An aspartate sits in a loop of the target, a Nudix hydrolase domain-containing protein from Bacillaceae, just ahead of a strand that begins with a tyrosine and a valine. The starting nanobody is modelled against this patch. All structures and binding effects here are computed predictions, plausible at best, and none has been measured.

Target: MDVKRFLKGLGDRKPAIMGSEHFSKFAVFLPLLKMNNEYHLLFEVRSMQLRHQPGEICFPGGRMEPDDRTAKETAMRETSEELGIPITSLSEVYPLDYVIPGFGKRIIYPYVGLIEQGTEIRPNPQEVETVFTVPLSYLQSVEPECYKINFKIAPEKNFPLHLIPGGKNYNWQIKQMDEYFYYYKDYVIWGLTASILKHFLDLTAKSAKEQDRFTE

Starting nanobody, numbered sequentially along the chain: QVQLVETGGGLVQPGGSLRLSCTASGFPFSDYNLHWVRQAPGKGLEWLSSISGDGGLTSYADSVKGRFTISRDNAKNTLYLQMNSLQPDDTAVYFCARIRYGIPPLAAAYWGQGTQVTVSS

The two are predicted to dock like this:
Amino acid sequence: MDVKRFLKGLGDRKPAIMGSEHFSKFAVFLPLLKMNNEYHLLFEVRSMQLRHQPGEICFPGGRMEPDDRTAKETAMRETSEELGIPITSLSEVYPLDYVIPGFGKRIIYPYVGLIEQGTEIRPNPQEVETVFTVPLSYLQSVEPECYKINFKIAPEKNFPLHLIPGGKNYNWQIKQMDEYFYYYKDYVIWGLTASILKHFLDLTAKSAKEQDRFTE
Amino acid sequence: QVQLVETGGGLVQPGGSLRLSCTASGFPFSDYNLHWVRQAPGKGLEWLSSISGDGGLTSYADSVKGRFTISRDNAKNTLYLQMNSLQPDDTAVYFCARIRYGIPPLAAAYWGQGTQVTVSS
Repeated sequence: MDVKRFLKGLGDRKPAIMGSEHFSKFAVFLPLLKMNNEYHLLFEVRSMQLRHQPGEICFPGGRMEPDDRTAKETAMRETSEELGIPITSLSEVYPLDYVIPGFGKRIIYPYVGLIEQGTEIRPNPQEVETVFTVPLSYLQSVEPECYKINFKIAPEKNFPLHLIPGGKNYNWQIKQMDEYFYYYKDYVIWGLTASILKHFLDLTAKSAKEQDRFTE
Repeated sequence: QVQLVETGGGLVQPGGSLRLSCTASGFPFSDYNLHWVRQAPGKGLEWLSSISGDGGLTSYADSVKGRFTISRDNAKNTLYLQMNSLQPDDTAVYFCARIRYGIPPLAAAYWGQGTQVTVSS
């Protein structure tokens, strides 16, 4: 191998997240609706019949398909399908920051946008149990409860502990993950959905502070 | 106080029909989704059906789809379950519930006392 030729070849390469070529790609949509002169954020309750996470709360969304040219197309297509609304009723659709949850081999592309006022929402009962909305002002006014999930590292049975300083007493770093909980009526929003929600609300708080600085 | 009271259970022959009722009080009935859940002898809770507050969205477990129909009368604060083509394995205590969504397993905010349905020849 010519080492210098190899090194120069790296100059033409775009870096990526290691292993990301095998990630499952998903998109979600944070739908805003204007109701009674204020905006509400819409959530889905997953069908009680689903094998995974029945009755849990999520944003509309799903896996990217080969025919989707962008994650934005995925977000809008899945929202249209799940809520039974025309794609044309979605407007002002903008990306939020990407999410790589836990140790999962997946990436989630969140989008936020508007559902046109007066749109009749007819959720698909095979995927959606029901939908609900929460005033954005309410969400901005509350602090979510925060709990920790601790992960312990458990090497497989034949892991060569004898090769590691300390052996079986090696001090594995404890991993923690924050879990946020939002409560509204009988709805409990937690997990990935709450994580995305909290990040969105943090962005709205930053924007409000910057707007106040410009109005002095 | 929130109260849910089920009525309409009883003994029925296989292939028969029953209509269960659940009368609610102590909360704004039309603001809440409501559910039917059953517990067969020695078994865990099985979710059967749900209906949205305005009645416009209904959902059913595969085990009862096509045989059971959920409905509500918001003027009377009453939830219904029409059960047709009953079979012996439908024998259970039937509950109406106001369920808290979002956390697994299902967490009911409030339950009724239940009504017994027995399907036997």

The aspartate, target D186, forms a salt bridge with binder R98. Further along CDR3, binder Y101 makes backbone hydrogen bonds with target D186 and V188, while CDR2 meets target E129 and T130. Every mutation is in the binder, and each variant is compared with the parent, the best design so far.

Variant 1 combines Y32K in CDR1 with I103V in CDR3. Y32 rests against target D186, and I103 against target V188. The variant is predicted to bind more weakly, with no reliable pose. A lysine near an aspartate looks attractive, but the loss cannot be assigned to either mutation.

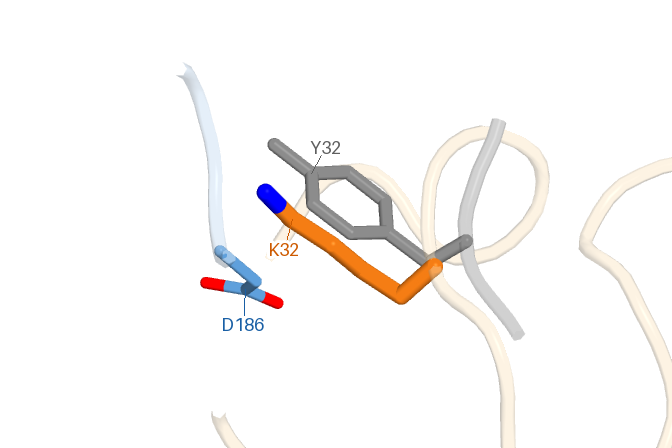
Y32K beside target D186, with the old side chain gray, the new one orange and the target's residues blue. Each close-up shows one of several predicted models, with close polar atoms joined by dashes; the description keeps to bonds found in a majority of the models.

Variant 2 pairs Y32N, again beside target D186, with Y101F. Besides its backbone bonds, Y101 touches target V45, E129 and Y187 and hydrogen bonds to E129. Predicted binding is weaker. The pose is uncertain, so the missing ring at 32 and the missing hydroxyl at 101 are only suspects.

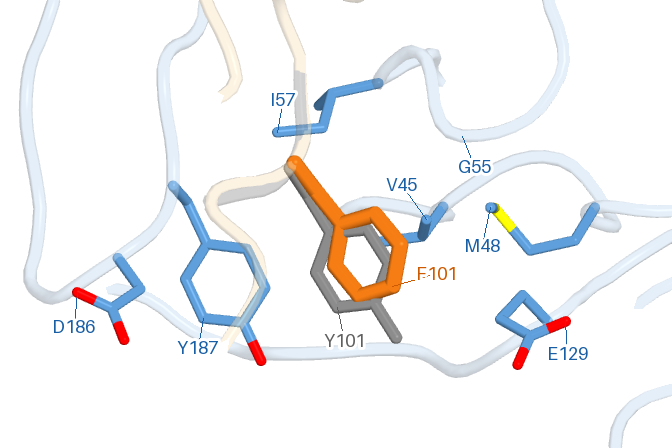
Y101F among target V45, M48, G55, I57, E129, D186 and Y187.

Variant 3 makes G102E and P104N in CDR3. The G102 backbone hydrogen bonds to target G55 and W190, and P104 lies against target E56 and W190. This pair is predicted to bind far more weakly, and no dependable complex emerges. Glycine and proline have unusual backbone preferences, so replacing them may distort the loop.

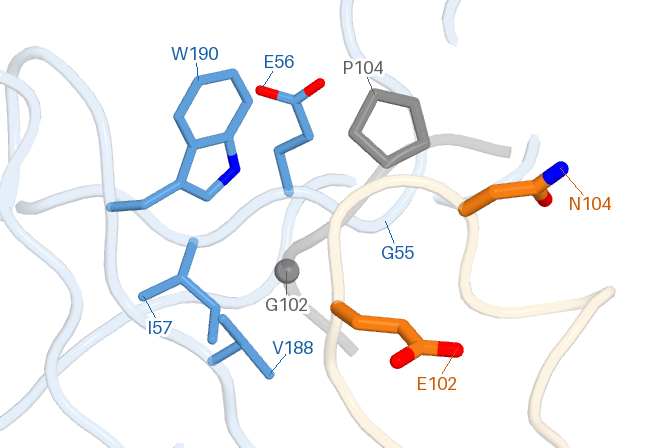
G102E and P104N laid onto the parent's pose, near target G55, E56, I57, V188 and W190.

Variant 4 carries H35K and I103L. H35 in CDR1 only grazes target E129, while I103 contacts target V188. Binding is expected to weaken. Without a settled pose, the contacts offer no explanation.

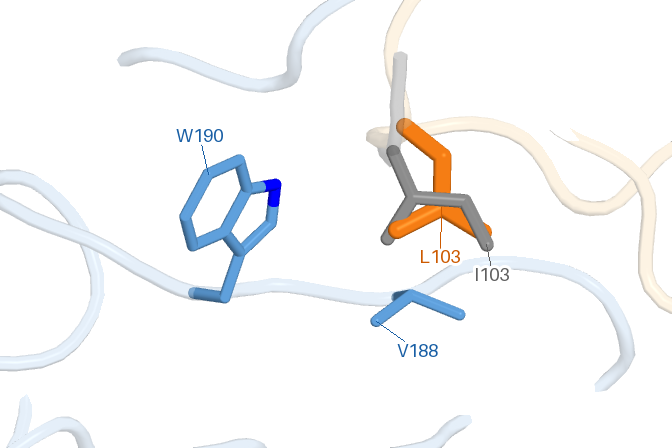
I103L next to target V188 and W190.

Variant 5 introduces S50I and R100I. S50 in CDR2 hydrogen bonds to target E129, and R100 in CDR3 lies along target D186 and V188. Much weaker binding is predicted, and the placement is unresolved. Both mutations put hydrocarbon where a polar residue meets an acidic one, which may be costly.

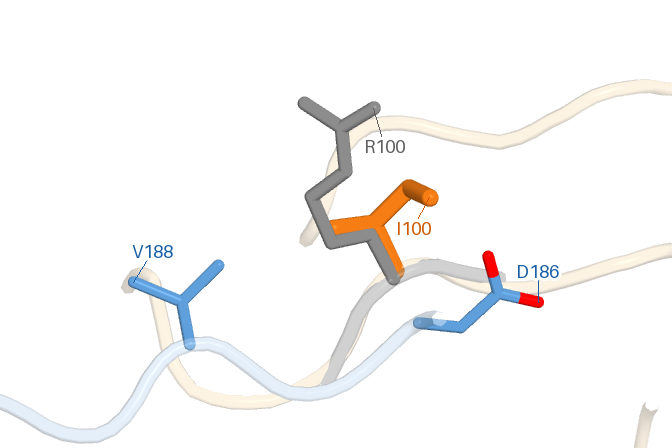
R100I beside target D186 and V188.

Variant 6 joins S50G to G102L. The serine bonds to target E129, and the glycine backbone to target G55 and W190. The result is predicted to bind far more weakly. No trustworthy pose shows why, though leucine may not fit where the backbones approach so closely.

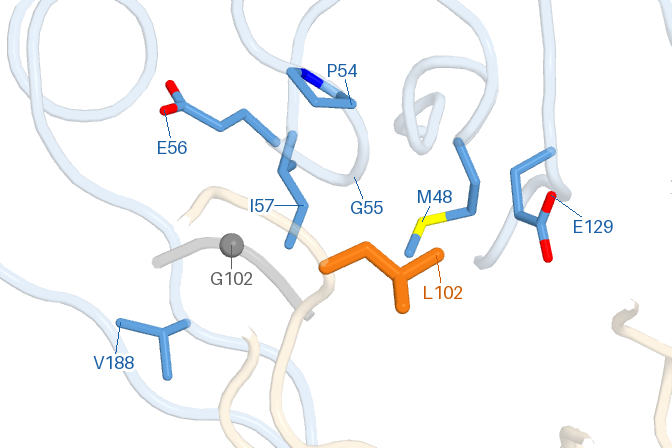
G102L laid onto the parent's pose, with target residues including P54, G55, E56 and I57.

Variant 7 tries Y32T and R100A. Both old residues touch target D186, and R100 also reaches target V188. The prediction is weaker binding, with no clear docking arrangement. The shorter side chains plausibly cover less of this patch.

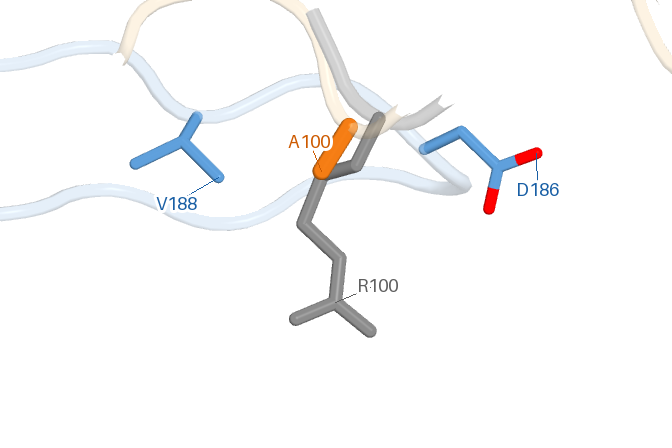
R100A beside target D186 and V188.

Variant 8 makes Y101L and A107V. Y101 contacts target V45, E129 and Y187, whereas A107 in CDR3 has no lasting contact. This variant is predicted to bind more tightly and becomes the parent. L101 loses target E129 but keeps V45, Y187 and the backbone bonds, and V107 gains no steady partner. Binder Y32 now also touches target K185, and binder N33 hydrogen bonds to target Y187. The smaller leucine may let CDR1 settle closer, although V107 could contribute indirectly.

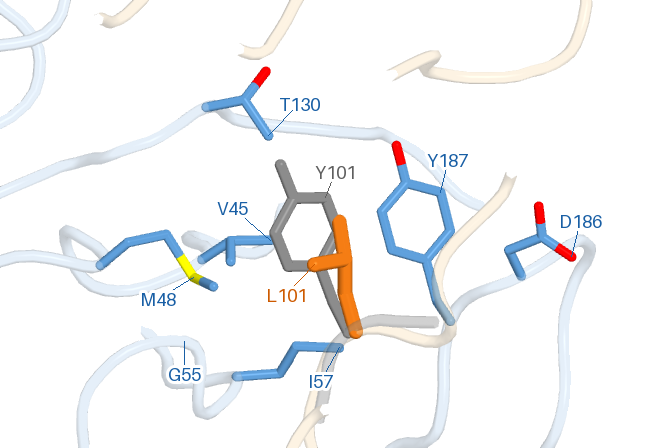
Y101L among target V45, M48, G55, I57, T130, D186 and Y187.

Variant 9 combines L57T and L101F. L57 in CDR2 leans on target P123 and T130, and L101 on target V45 and Y187. Predicted binding falls sharply, leaving no reliable pose. A ring may crowd position 101, and threonine offers less nonpolar surface at 57.

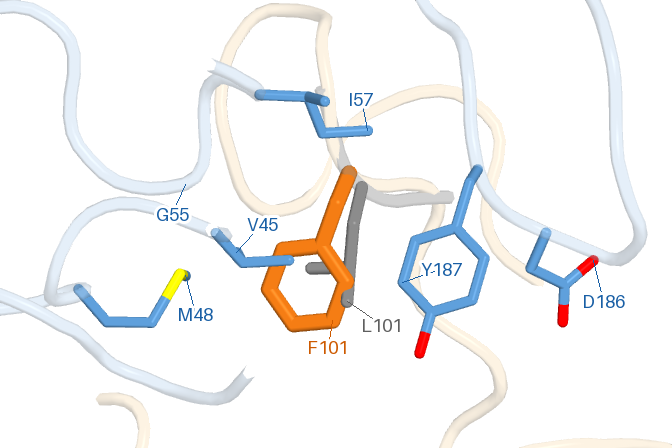
L101F among target V45, M48, G55, I57, D186 and Y187.

Variant 10 carries S59Y and I103W. S59 in CDR2 hydrogen bonds to target E129, and I103 sits on target V188. The pair is predicted to bind much more weakly. The complex is poorly defined, but added bulk or loss of the serine's bond could be responsible.

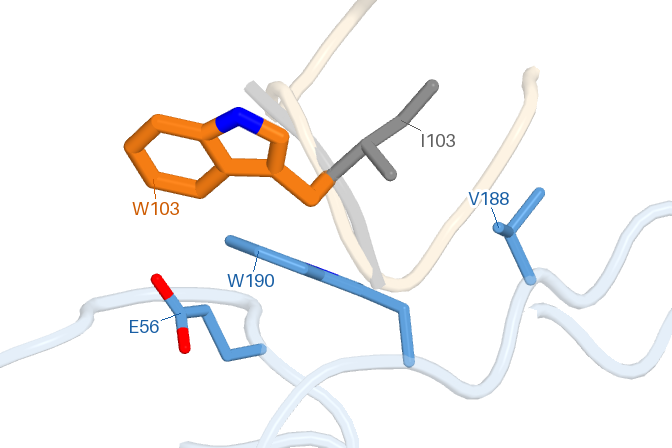
I103W near target E56, V188 and W190.

Variant 11 makes Y32R and I103Y, where Y32 touches target K185 and D186 and I103 touches target V188. Modelled binding is weaker. Yet R32 keeps both neighbours and adds a salt bridge to target D186, while Y103 reaches target F181 as well as V188. These added contacts do not explain the loss.

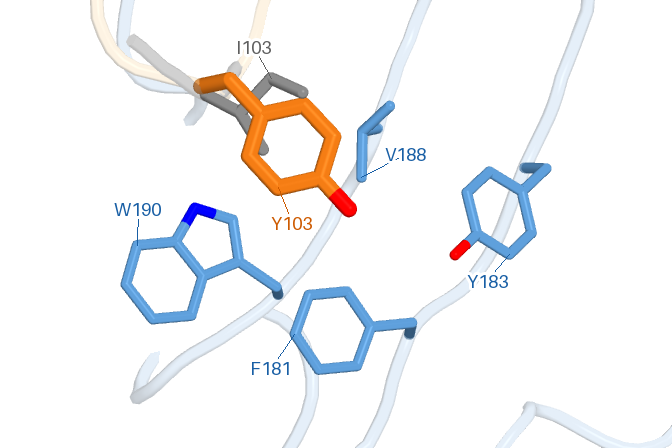
I103Y with target F181, Y183, V188 and W190.

Variant 12 pairs N33Y with G102V. N33 hydrogen bonds to target Y187, and the G102 backbone to target G55 and W190. Far weaker binding is predicted, without a credible pose. Every replacement of G102 accompanies a large loss, suggesting little room for a side chain, though each comes with a second mutation.

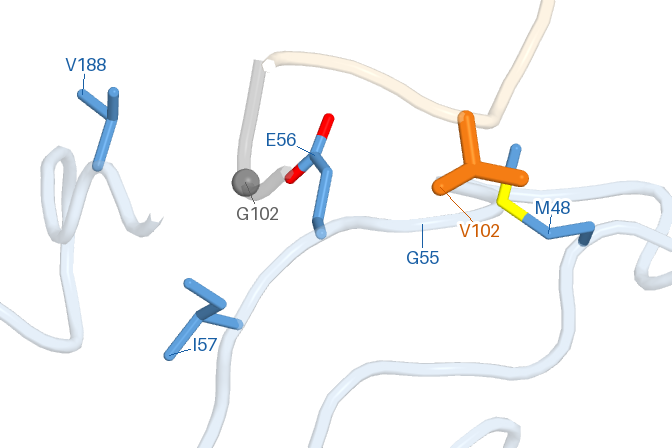
G102V laid onto the parent's pose, near target M48, G55, E56, I57 and V188.

Variant 13 combines I103V and A109L. I103 rests on target V188, and A109 in CDR3 has no consistent partner. Tighter binding is predicted, and both mutations pass into the parent. V103 touches target W190 as well as V188, and L109 reaches target D186. Either contact could help. I103V also appears in variant 1, so its companion mutation or the background seems to matter.

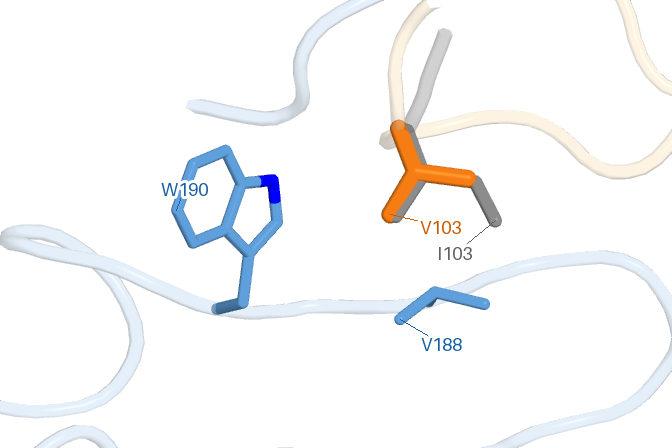
I103V next to target V188 and W190.

Variant 14 makes S52N and L57I in CDR2. S52 just brushes target T130, and L57 lies against target P123 and T130. The variant is predicted to bind more tightly and takes over as parent. The contacts are unchanged and leave the gain unexplained, although isoleucine's branching might fit this surface better.

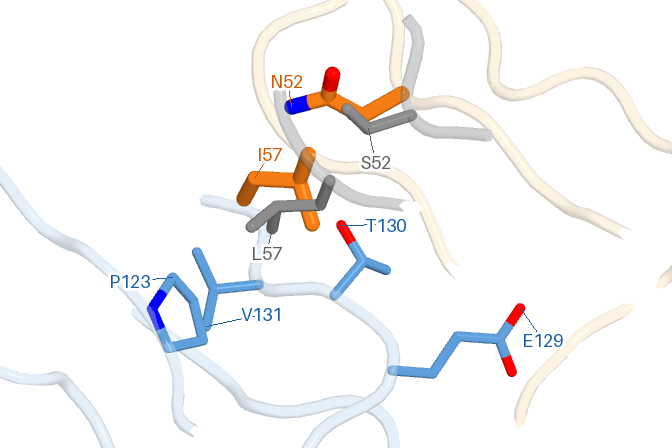
L57I and S52N near target P123, E129, T130 and V131.

Variant 15 restores starting residues through L101Y and V103I. L101 touches target Y187 and bonds to the target backbone, while V103 meets target V188 and W190. It is predicted to bind more weakly. Those contacts all persist, and Y101 adds target V45 without recovering its bond to E129. The smaller side chains may simply fit more comfortably.

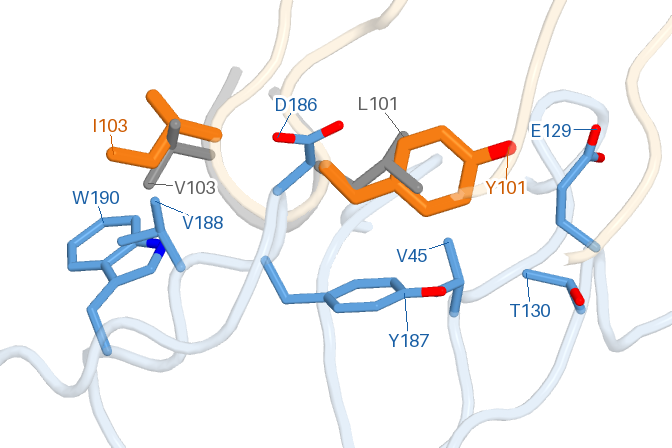
L101Y and V103I with target V45, E129, T130, D186, Y187, V188 and W190.

Variant 16 introduces G53P and G56S in CDR2 and A108P in CDR3. None of the old residues makes persistent contact with the target. Predicted binding tightens, and all three mutations are kept. The new residues have no steady contacts either. Replacing glycine and adding proline restrict backbone motion, which might hold the loops in a suitable shape.

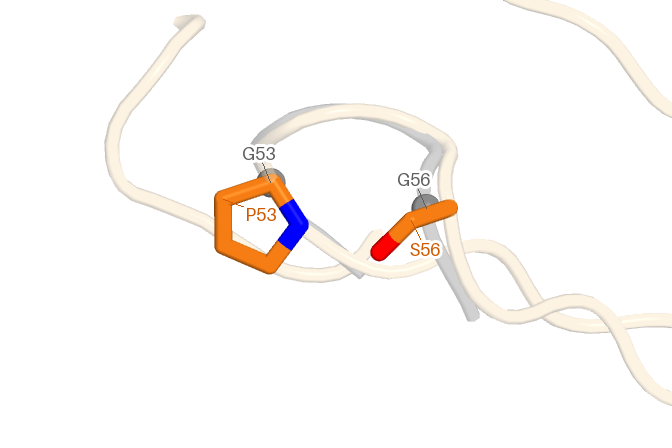
G56S and G53P, with no target residue near enough to draw.

Variant 17 makes I57L and L101Y. I57 contacts target P123 and T130, and the L101 side chain contacts target Y187. This combination is predicted to bind far more weakly. L57 keeps the same partners, Y101 adds target V45 and T130, and binder S50 regains a hydrogen bond to target E129. The contacts do not account for the drop, but it agrees with the other comparisons of leucine and a ring at 101.

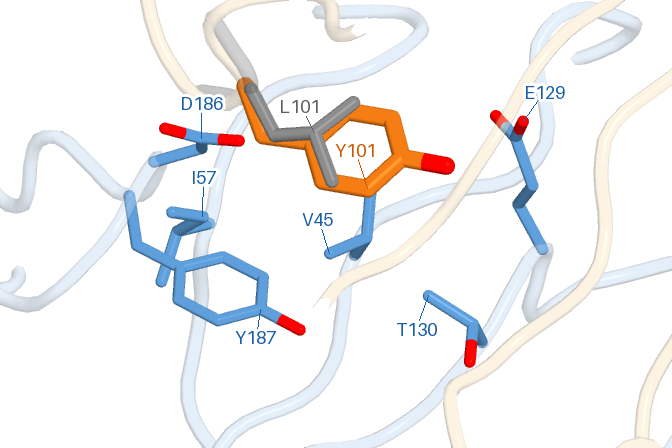
L101Y among target V45, I57, E129, T130, D186 and Y187.

The best design overall is variant 16, predicted to bind far more tightly than the start, with a confidently modelled interface. It carries S52N, G53P, G56S, L57I, Y101L, I103V, A107V, A108P and A109L.

Final nanobody: QVQLVETGGGLVQPGGSLRLSCTASGFPFSDYNLHWVRQAPGKGLEWLSSINPDGSITSYADSVKGRFTISRDNAKNTLYLQMNSLQPDDTAVYFCARIRLGVPPLVPLYWGQGTQVTVSS

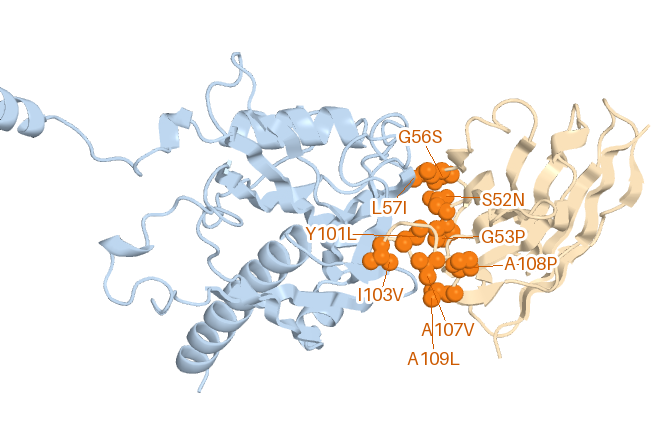
The whole final complex, with the target pale blue, the binder pale orange and side chains that differ from the start as orange spheres.

The predictions favor a binder whose CDR3 backbone bonds to target D186 and V188 through position 101, and to target G55 and W190 through a glycine at 102. Modest aliphatic side chains suit the flanks: L101 against target Y187, V103 against target V188 and W190, and P104 against target E56. Around target D186, the favored binder residues are R98 for the salt bridge and Y32 and L109 for packing. Nearby, binder R100 covers target V188 and binder N33 bonds to target Y187. In CDR2, the favored pattern is isoleucine at 57 against target P123 and T130, and a small hydroxyl side chain at 59 for target E129. Stiffer loops outside the contact surface may also help.

Because the mutations come in groups, these individual preferences remain inferences. The predictions argue against replacing G102, placing aromatic rings at 101 or 103, giving up Y32 or R100, and assuming that an extra contact or salt bridge means a better design.